The target is the HTH-type transcriptional regulator SarZ from Acinetobacter: MSQSEHKYVIEEQIGYLLRRVYYHHLSIFQQSLDETRLTSVQFAVLYAINKLQECSQKELIEDTGIDQATIRGIIQRLKDKHLISQDADLNDKRKVLIHITTQGKAELDLAIPIAETITDTTLKALNPAEKVALQFLLKKILSDK

The starting binder is an antibody Fv: VH: QVQLVQSGAELKKPGSSVKVSCKASGYTFTKYAMNWVKQAPGQGLEWIGRIDPSDGEAHYNQDFKDKATLTVDKSTNTAYMELSSLRSEDTAVYYCARLYAASLNDWGQGTLVTVSS VL: DIQMTQSPSTLSASVGDRVTITCKASENTKNYRSWYQQKPGKAPKLLIYGASKLVTGVPSRFSGSGSGTDFTLTISSLQPDDFATYYCGQFYGTSITFGQGTKVEVK

Predicted complex (target, then binder):
Amino acid sequence: MSQSEHKYVIEEQIGYLLRRVYYHHLSIFQQSLDETRLTSVQFAVLYAINKLQECSQKELIEDTGIDQATIRGIIQRLKDKHLISQDADLNDKRKVLIHITTQGKAELDLAIPIAETITDTTLKALNPAEKVALQFLLKKILSDK
Amino acid sequence: QVQLVQSGAELKKPGSSVKVSCKASGYTFTKYAMNWVKQAPGQGLEWIGRIDPSDGEAHYNQDFKDKATLTVDKSTNTAYMELSSLRSEDTAVYYCARLYAASLNDWGQGTLVTVSS
Amino acid sequence: DIQMTQSPSTLSASVGDRVTITCKASENTKNYRSWYQQKPGKAPKLLIYGASKLVTGVPSRFSGSGSGTDFTLTISSLQPDDFATYYCGQFYGTSITFGQGTKVEVK
Repeated sequence: MSQSEHKYVIEEQIGYLLRRVYYHHLSIFQQSLDETRLTSVQFAVLYAINKLQECSQKELIEDTGIDQATIRGIIQRLKDKHLISQDADLNDKRKVLIHITTQGKAELDLAIPIAETITDTTLKALNPAEKVALQFLLKKILSDK
Repeated sequence: QVQLVQSGAELKKPGSSVKVSCKASGYTFTKYAMNWVKQAPGQGLEWIGRIDPSDGEAHYNQDFKDKATLTVDKSTNTAYMELSSLRSEDTAVYYCARLYAASLNDWGQGTLVTVSS
Repeated sequence: DIQMTQSPSTLSASVGDRVTITCKASENTKNYRSWYQQKPGKAPKLLIYGASKLVTGVPSRFSGSGSGTDFTLTISSLQPDDFATYYCGQFYGTSITFGQGTKVEVK
């Protein structure tokens, strides 16, 4: 902090900038998916369920980083849309396994190419070098313990 | 590559039934719905229904609810369509088609079913 | 249950013409729209899915567009290989519906 000038501008702080960029990105993400029946978070969870093929709720939490209360609500909404199903594990009937339905796969496969444009739209003001640098720097910040 | 190979042409009498097969290869059979489509001679395309191979759940066009029955055999990656109480109006080419990205991306070669006395 | 009205039913055109085929759906099906080409004796072939996305290998002279309940297939410059019957399609709920078809034939 400068001793000769006390000028704190919250709009220039990294936390503020990251939050504003994230909300901008989230708006673009949802707008890109408006021509589907999925919200951005429903898309992300459905994508993870498909990637894991057959998974427990615990495995889904670990893969997505979404907390248990939030993931439970998302799973229920995906079930209500018939995009996933749950079955009891044959070897442990207390354990519930989650998988994508063929309707879920059809809607996911339509949404994936739509979602691929989201990064380009969010970063449209950046040149190719700036895009690469941004992704590298964000990953570097996240890997710091 | 995705391939859908259908059973051969059928010549049937009115009142009988027929079972058309569609053997799938080149993809994970249980991940994609299998659809059936009718095309009568000189006519357009008419969706019959679809089946989820993972659990056998089927959805039908209302016009075919009492005509068609869809099943699968996961062990052989084969979908089946059975048409009952055949009439001359059931004479058509029948296609199986795989649902991908909310569209019918891969089609079988078609099976001609002819109903005549 | 979605109703589809495809027009025209038959279209006579010459090589090089701009061809437009229209479908009207009873409800807005968003990006769940498709276009198929069928030649005599052959299975239908998907051209466009997701309203406007070309299947790999489909020539860029084909395009899909539309808003609300109306959508179109456009062939910007008709080629000899494009004389065929075209069907619009849509996925809605658990069902698929096709238009009646448009036969594009030589003028």

The site centers on a target helix bearing Thr102, Gln103, Lys105, Ala106, Glu107, Asp109 and Leu110, beside a loop containing Asp34 and Glu35. Antibody residues are marked HC (heavy chain) or LC (light chain) and numbered sequentially along each chain; unmarked residues belong to the target. All structures and changes in binding come from prediction, not measurement. Each mutant is built on, and compared with, the incumbent, the best design so far.

The first mutant combines HC Lys31Ile, LC Asn31Tyr and LC Ala51Ile. The predicted effect on affinity is strongly detrimental. In the starting design, LC Asn31 in CDR-L1 rests against Glu35 and shares a backbone hydrogen bond with it. HC Lys31 in CDR-H1 only grazes the target, and LC Ala51 in CDR-L2 makes no steady contact. The mutant has no reliable pose, so the cause is unclear, and the starting design remains the incumbent.

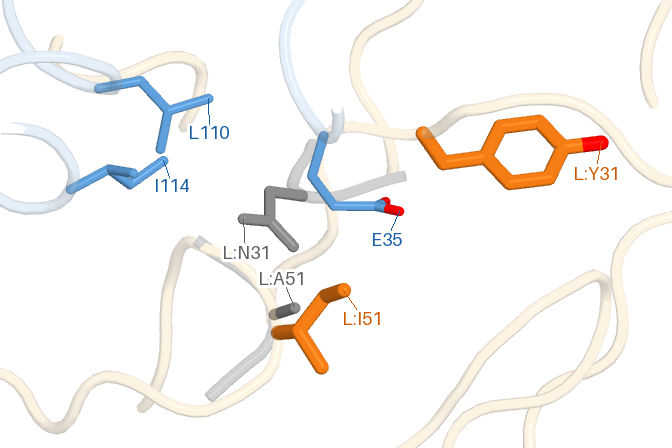
LC Asn31Tyr and LC Ala51Ile overlaid on the incumbent's pose near Glu35, Leu110 and Ile114, with old side chains gray, new ones orange and target residues blue. The close-ups each come from a single predicted structure, whose polar contacts are dashed; only those that persist from model to model count as bonds in the text.

Predicted affinity for the HC Ala102Arg, LC Gly93Asp mutant goes down sharply. HC Ala102 in CDR-H3 brushes Ala106 and Leu110, while the backbone of LC Gly93 in CDR-L3 hydrogen-bonds to Gln103. A long, charged arginine may suit that nonpolar patch poorly, but the mutant cannot be placed with confidence and either replacement could be responsible.

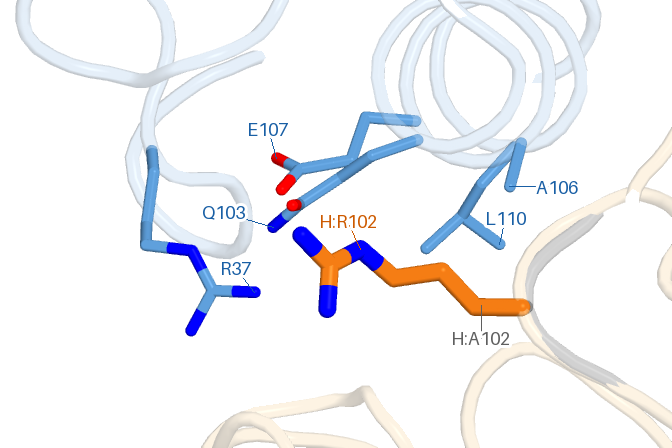
HC Ala102Arg overlaid on the incumbent's pose, with Gln103, Ala106, Glu107 and Leu110.

Given HC Lys31Asn and LC Tyr32Ile, the model would expect greatly diminished binding. LC Tyr32 in CDR-L1 lies against Thr36, Arg37, Glu107 and Leu110, and hydrogen-bonds to Glu107 and the Arg37 backbone. Isoleucine is shorter and its side chain cannot form such bonds. This plausibly contributes, although no dependable pose emerges.

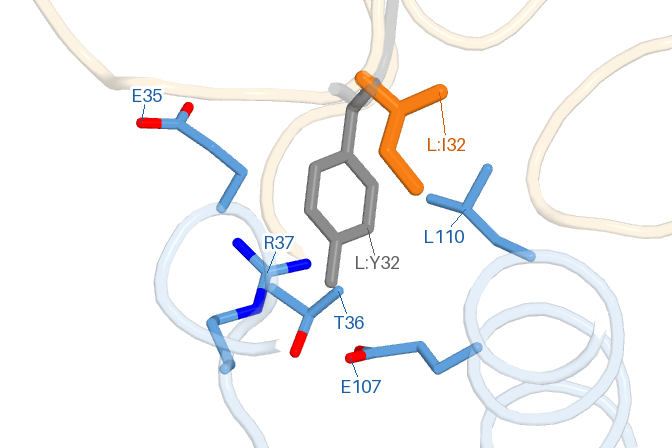
LC Tyr32Ile overlaid on the incumbent's pose, with Thr36, Arg37, Glu107 and Leu110.

The next mutant pairs HC Tyr32Leu with HC Arg50Tyr. The computed effect on affinity is highly detrimental. HC Tyr32 in CDR-H1 both leans on Lys105 and hydrogen-bonds to it, and HC Arg50 in CDR-H2 hydrogen-bonds to Gln103. Leucine lacks the hydroxyl, and tyrosine lacks arginine's flexible reach. Both bonds are at risk, but the mutant's placement is too uncertain to follow them.

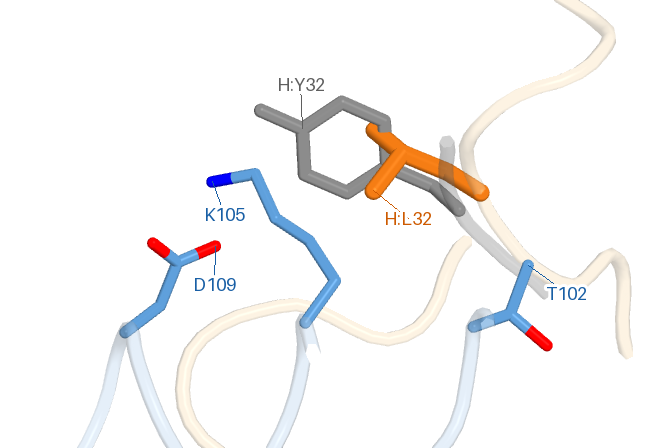
HC Tyr32Leu overlaid on the incumbent's pose, with Thr102, Lys105 and Asp109.

Predicted affinity for the mutant carrying HC Tyr100Pro, LC Asn31Leu and LC Val55His goes down. HC Tyr100 in CDR-H3 covers Asp109, and LC Asn31 adjoins Glu35; LC Val55 in CDR-L2 has no lasting contact. Proline removes an aromatic surface and constrains the backbone, so it may reshape CDR-H3. Without a trustworthy pose, this remains conjecture.

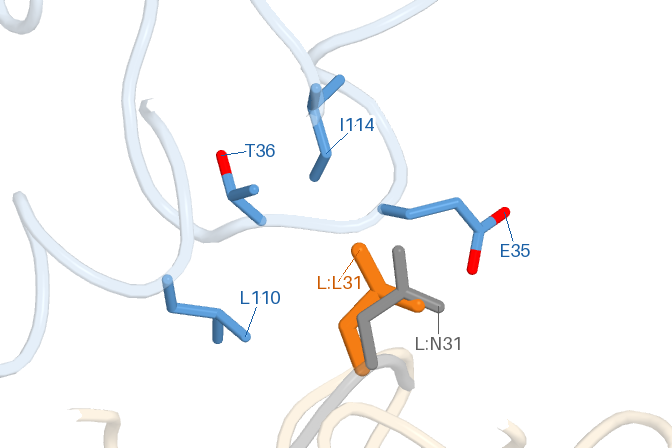
LC Asn31Leu with Glu35, Thr36, Leu110 and Ile114.

With HC Tyr32Leu and LC Lys30Asn, the model would expect much weaker binding. LC Lys30 in CDR-L1 hydrogen-bonds to the Asp34 backbone and lies along Glu35. Asparagine withdraws a positive charge from this acidic loop, while leucine again removes the hydroxyl near Lys105. No convincing pose is found, and the two effects cannot be separated.

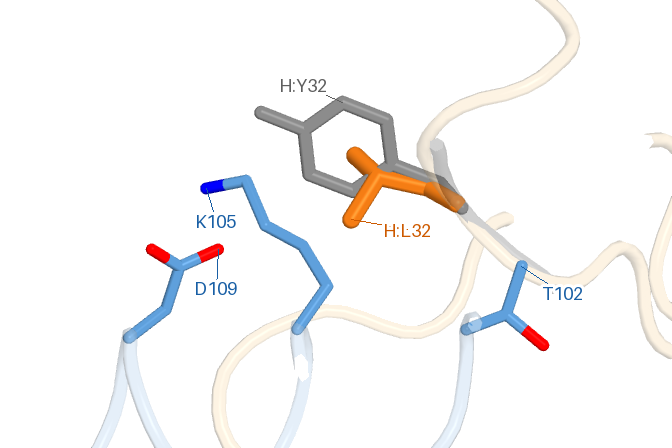
HC Tyr32Leu overlaid on the incumbent's pose, beside Thr102, Lys105 and Asp109.

Another mutant brings together HC Tyr32Glu, HC Tyr100Asn and LC Tyr32His. The expected effect on affinity is severely detrimental. These tyrosines supply packing against Lys105, Asp109 and Leu110, respectively, and each gives way to something smaller and more polar. Glutamate could in principle pair with Lys105, but the lost surface may matter more. The mutant's position is unresolved.

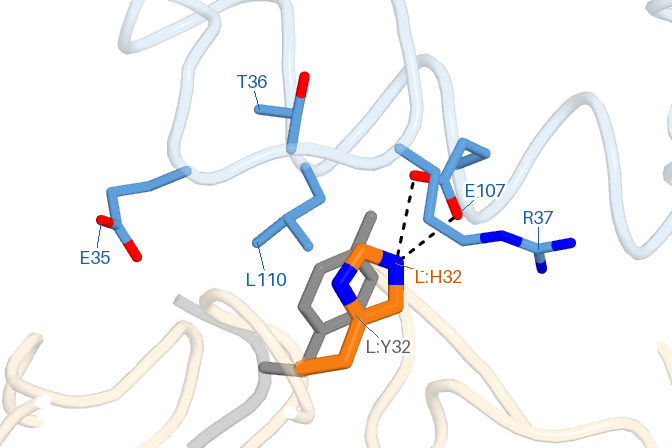
LC Tyr32His with Glu35, Thr36, Arg37, Glu107 and Leu110.

Predicted affinity for the HC Arg50His, LC Asn31Arg mutant falls steeply. Histidine may be too short to keep the bond from HC Arg50 to Gln103. Arginine at LC 31 looks complementary to Glu35, yet no credible pose results. A nearby opposite charge evidently does not guarantee a predicted gain.

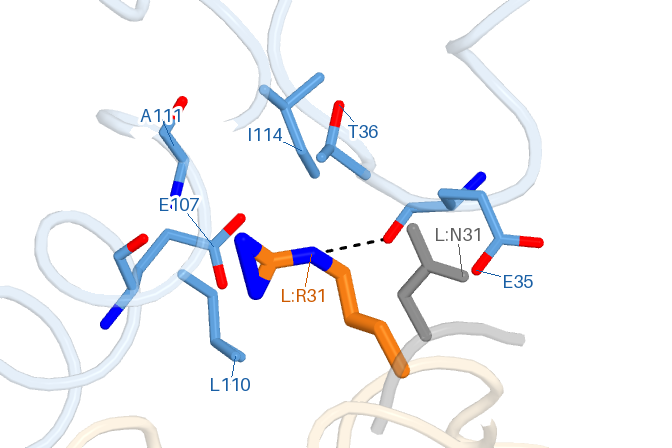
LC Asn31Arg with Glu35, Glu107, Leu110 and Ile114.

Given HC Lys31Gln and LC Lys30Gly, the model would expect markedly diminished binding. HC Lys31 makes only glancing contact with Asn50, Gln53, Thr102 and Lys105, whereas LC Lys30 engages Asp34 and Glu35. Both positive charges disappear, and glycine may also loosen CDR-L1. The mutant has no well-defined pose to show which matters.

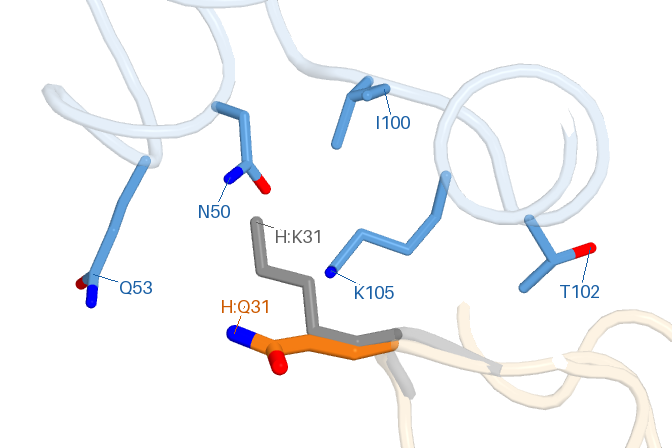
HC Lys31Gln overlaid on the incumbent's pose, with Asn50, Gln53, Thr102 and Lys105.

HC Tyr32Trp, HC Ala102Ile and LC Lys53Pro are tested together. Their predicted effect on affinity is strongly detrimental. Tryptophan keeps an aromatic ring near Lys105 but adds bulk and lacks the hydroxyl. Isoleucine introduces branching close to the CDR-H3 backbone, and proline may distort CDR-L2, where LC Lys53 skims Pro113. The pose is again unreliable, and the starting design is still the incumbent.

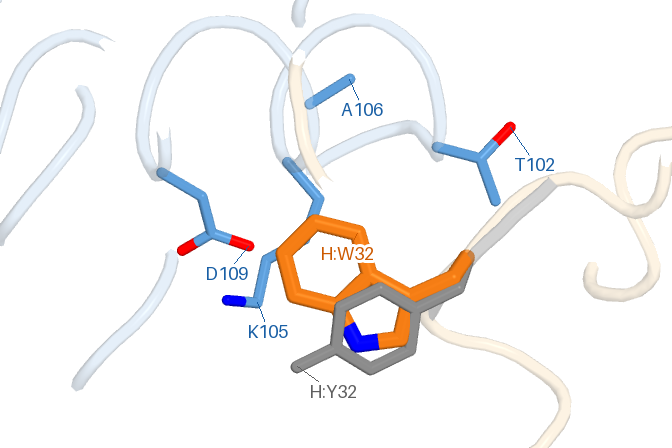
HC Tyr32Trp overlaid on the incumbent's pose, with Thr102, Lys105, Ala106 and Asp109.

Predicted affinity for the HC Ala102Leu, LC Lys53Phe mutant goes up. Where alanine scarcely reached the helix, HC Leu102 now fits against Ala106, Glu107 and Leu110. LC Phe53 turns a marginal contact into packing with Pro113 and Ile114. Covering these largely nonpolar surfaces probably outweighs the loss of the contacts from LC Lys30 and LC Asn31 to Glu35. The two replacements share the credit, and this mutant becomes the incumbent.

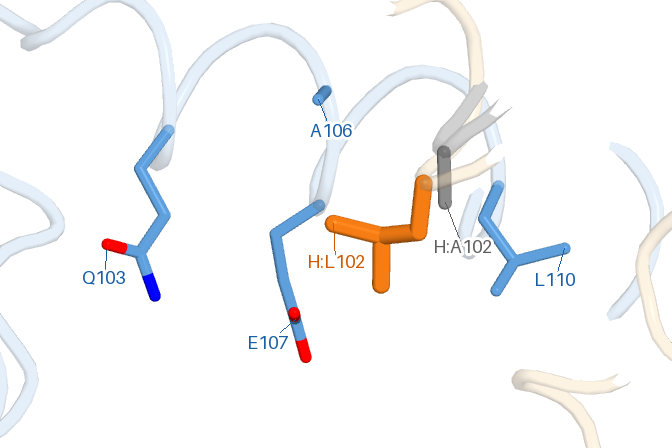
HC Ala102Leu with Gln103, Ala106, Glu107 and Leu110.

Given HC Lys31Ile and HC Leu102Arg, the model would expect greatly reduced binding. HC Lys31 is still peripheral, but HC Leu102 is well packed, and arginine would bring charge against Ala106 and Leu110. No secure pose is obtained. Each new residue has appeared in an earlier unfavorable mutant, so neither can be singled out, and neither is kept.

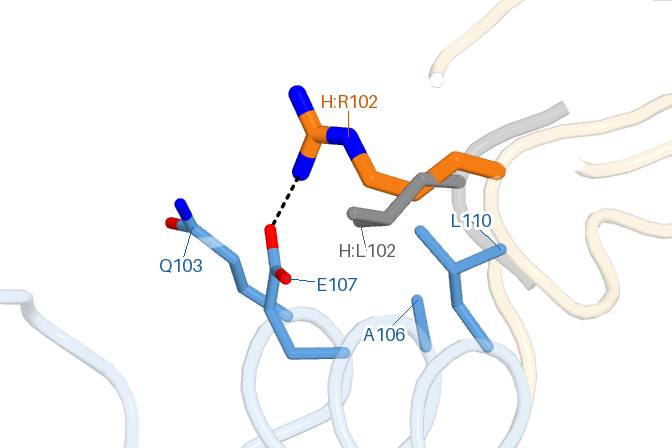
HC Leu102Arg with Gln103, Ala106, Glu107 and Leu110.

The next combination is LC Asn31Tyr, LC Tyr32Arg and LC Gly93Asp. The computed effect on affinity is beneficial. In the incumbent, LC Asn31 only brushes Asp34; tyrosine reaches further, hydrogen-bonding to the Ser32 backbone and resting on Ile114. LC Arg32 gives up tyrosine's packing with Arg37, Glu107 and Leu110, and its hydrogen bond to Glu107, but lies against Glu35 and forms salt bridges with Glu35 and Glu107. A positive charge between these acids is a plausible source of the gain.

There are costs at Gln103. LC Asp93 retains only a faint contact in place of glycine's backbone bond, and HC Arg50 and LC Phe91 disengage. All three replacements pass into the new incumbent, with their separate contributions unknown. LC Tyr31 and LC Asp93 both appeared earlier in unfavorable mutants, a reminder that a combination's result does not condemn each member.

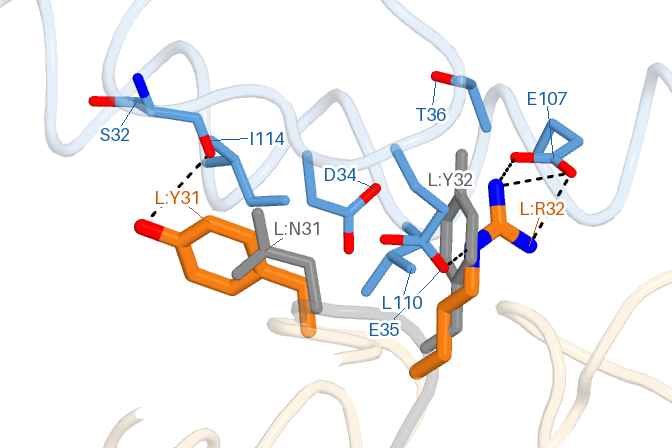
LC Tyr32Arg and LC Asn31Tyr with Ser32, Glu35, Glu107 and Ile114.

Predicted affinity for the mutant with HC Lys31Thr, HC Tyr32Leu and LC Phe53Glu goes down sharply. In the incumbent, HC Lys31 hydrogen-bonds to Asn50 and HC Tyr32 holds Lys105. Their shorter substitutes merely graze Thr102 and Lys105. LC Glu53, a charged residue where a ring covered Pro113 and Ile114, makes no steady contact. HC Arg50 and LC Phe91 regain Gln103, apparently without compensating, and LC Arg32 comes close to the like-charged Arg37. The incumbent stands.

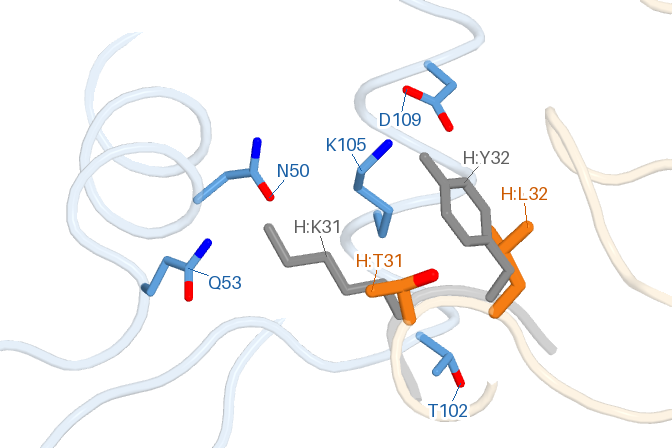
HC Lys31Thr and HC Tyr32Leu with Asn50, Thr102 and Lys105.

The best design overall therefore carries HC Ala102Leu, LC Asn31Tyr, LC Tyr32Arg, LC Lys53Phe and LC Gly93Asp. It is predicted to bind far better than the starting design, with moderate confidence in the modelled interface.

Its sequence is: VH: QVQLVQSGAELKKPGSSVKVSCKASGYTFTKYAMNWVKQAPGQGLEWIGRIDPSDGEAHYNQDFKDKATLTVDKSTNTAYMELSSLRSEDTAVYYCARLYALSLNDWGQGTLVTVSS VL: DIQMTQSPSTLSASVGDRVTITCKASENTKYRRSWYQQKPGKAPKLLIYGASFLVTGVPSRFSGSGSGTDFTLTISSLQPDDFATYYCGQFYDTSITFGQGTKVEVK

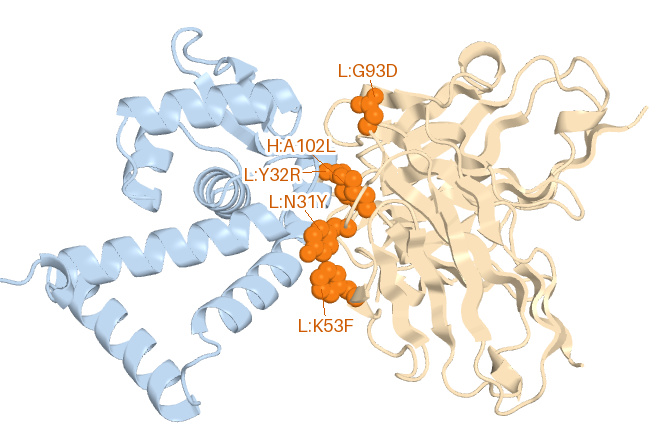
The final complex, with the target pale blue, the antibody pale orange and side chains that differ from the start as orange spheres.

The predictions favor nonpolar cover along the target helix. HC Leu99, HC Ala101, HC Leu102 and the framework residue LC Tyr49 cover Ala106 and Leu110, while aromatic rings at LC 53 and LC 31 extend the contact over Pro113 and Ile114. Around this core they favor matched polar partners: arginine at LC 32 between Glu35 and Glu107, tyrosine at HC 32 for Lys105, lysine at HC 31 for Asn50, and the unchanged HC Asp52 hydrogen-bonding to Thr102. HC Tyr100 stays against Asp109, whereas the bonds to Gln103 appear negotiable.

They disfavor mutants that put charge at HC 102 or an acid at LC 53, introduce proline at HC 100 or LC 53, shorten LC Tyr32 to isoleucine or histidine, or replace HC Lys31 or HC Tyr32. Because every mutant contains several replacements, these are cautions drawn from combinations, and no single replacement is shown to be the cause.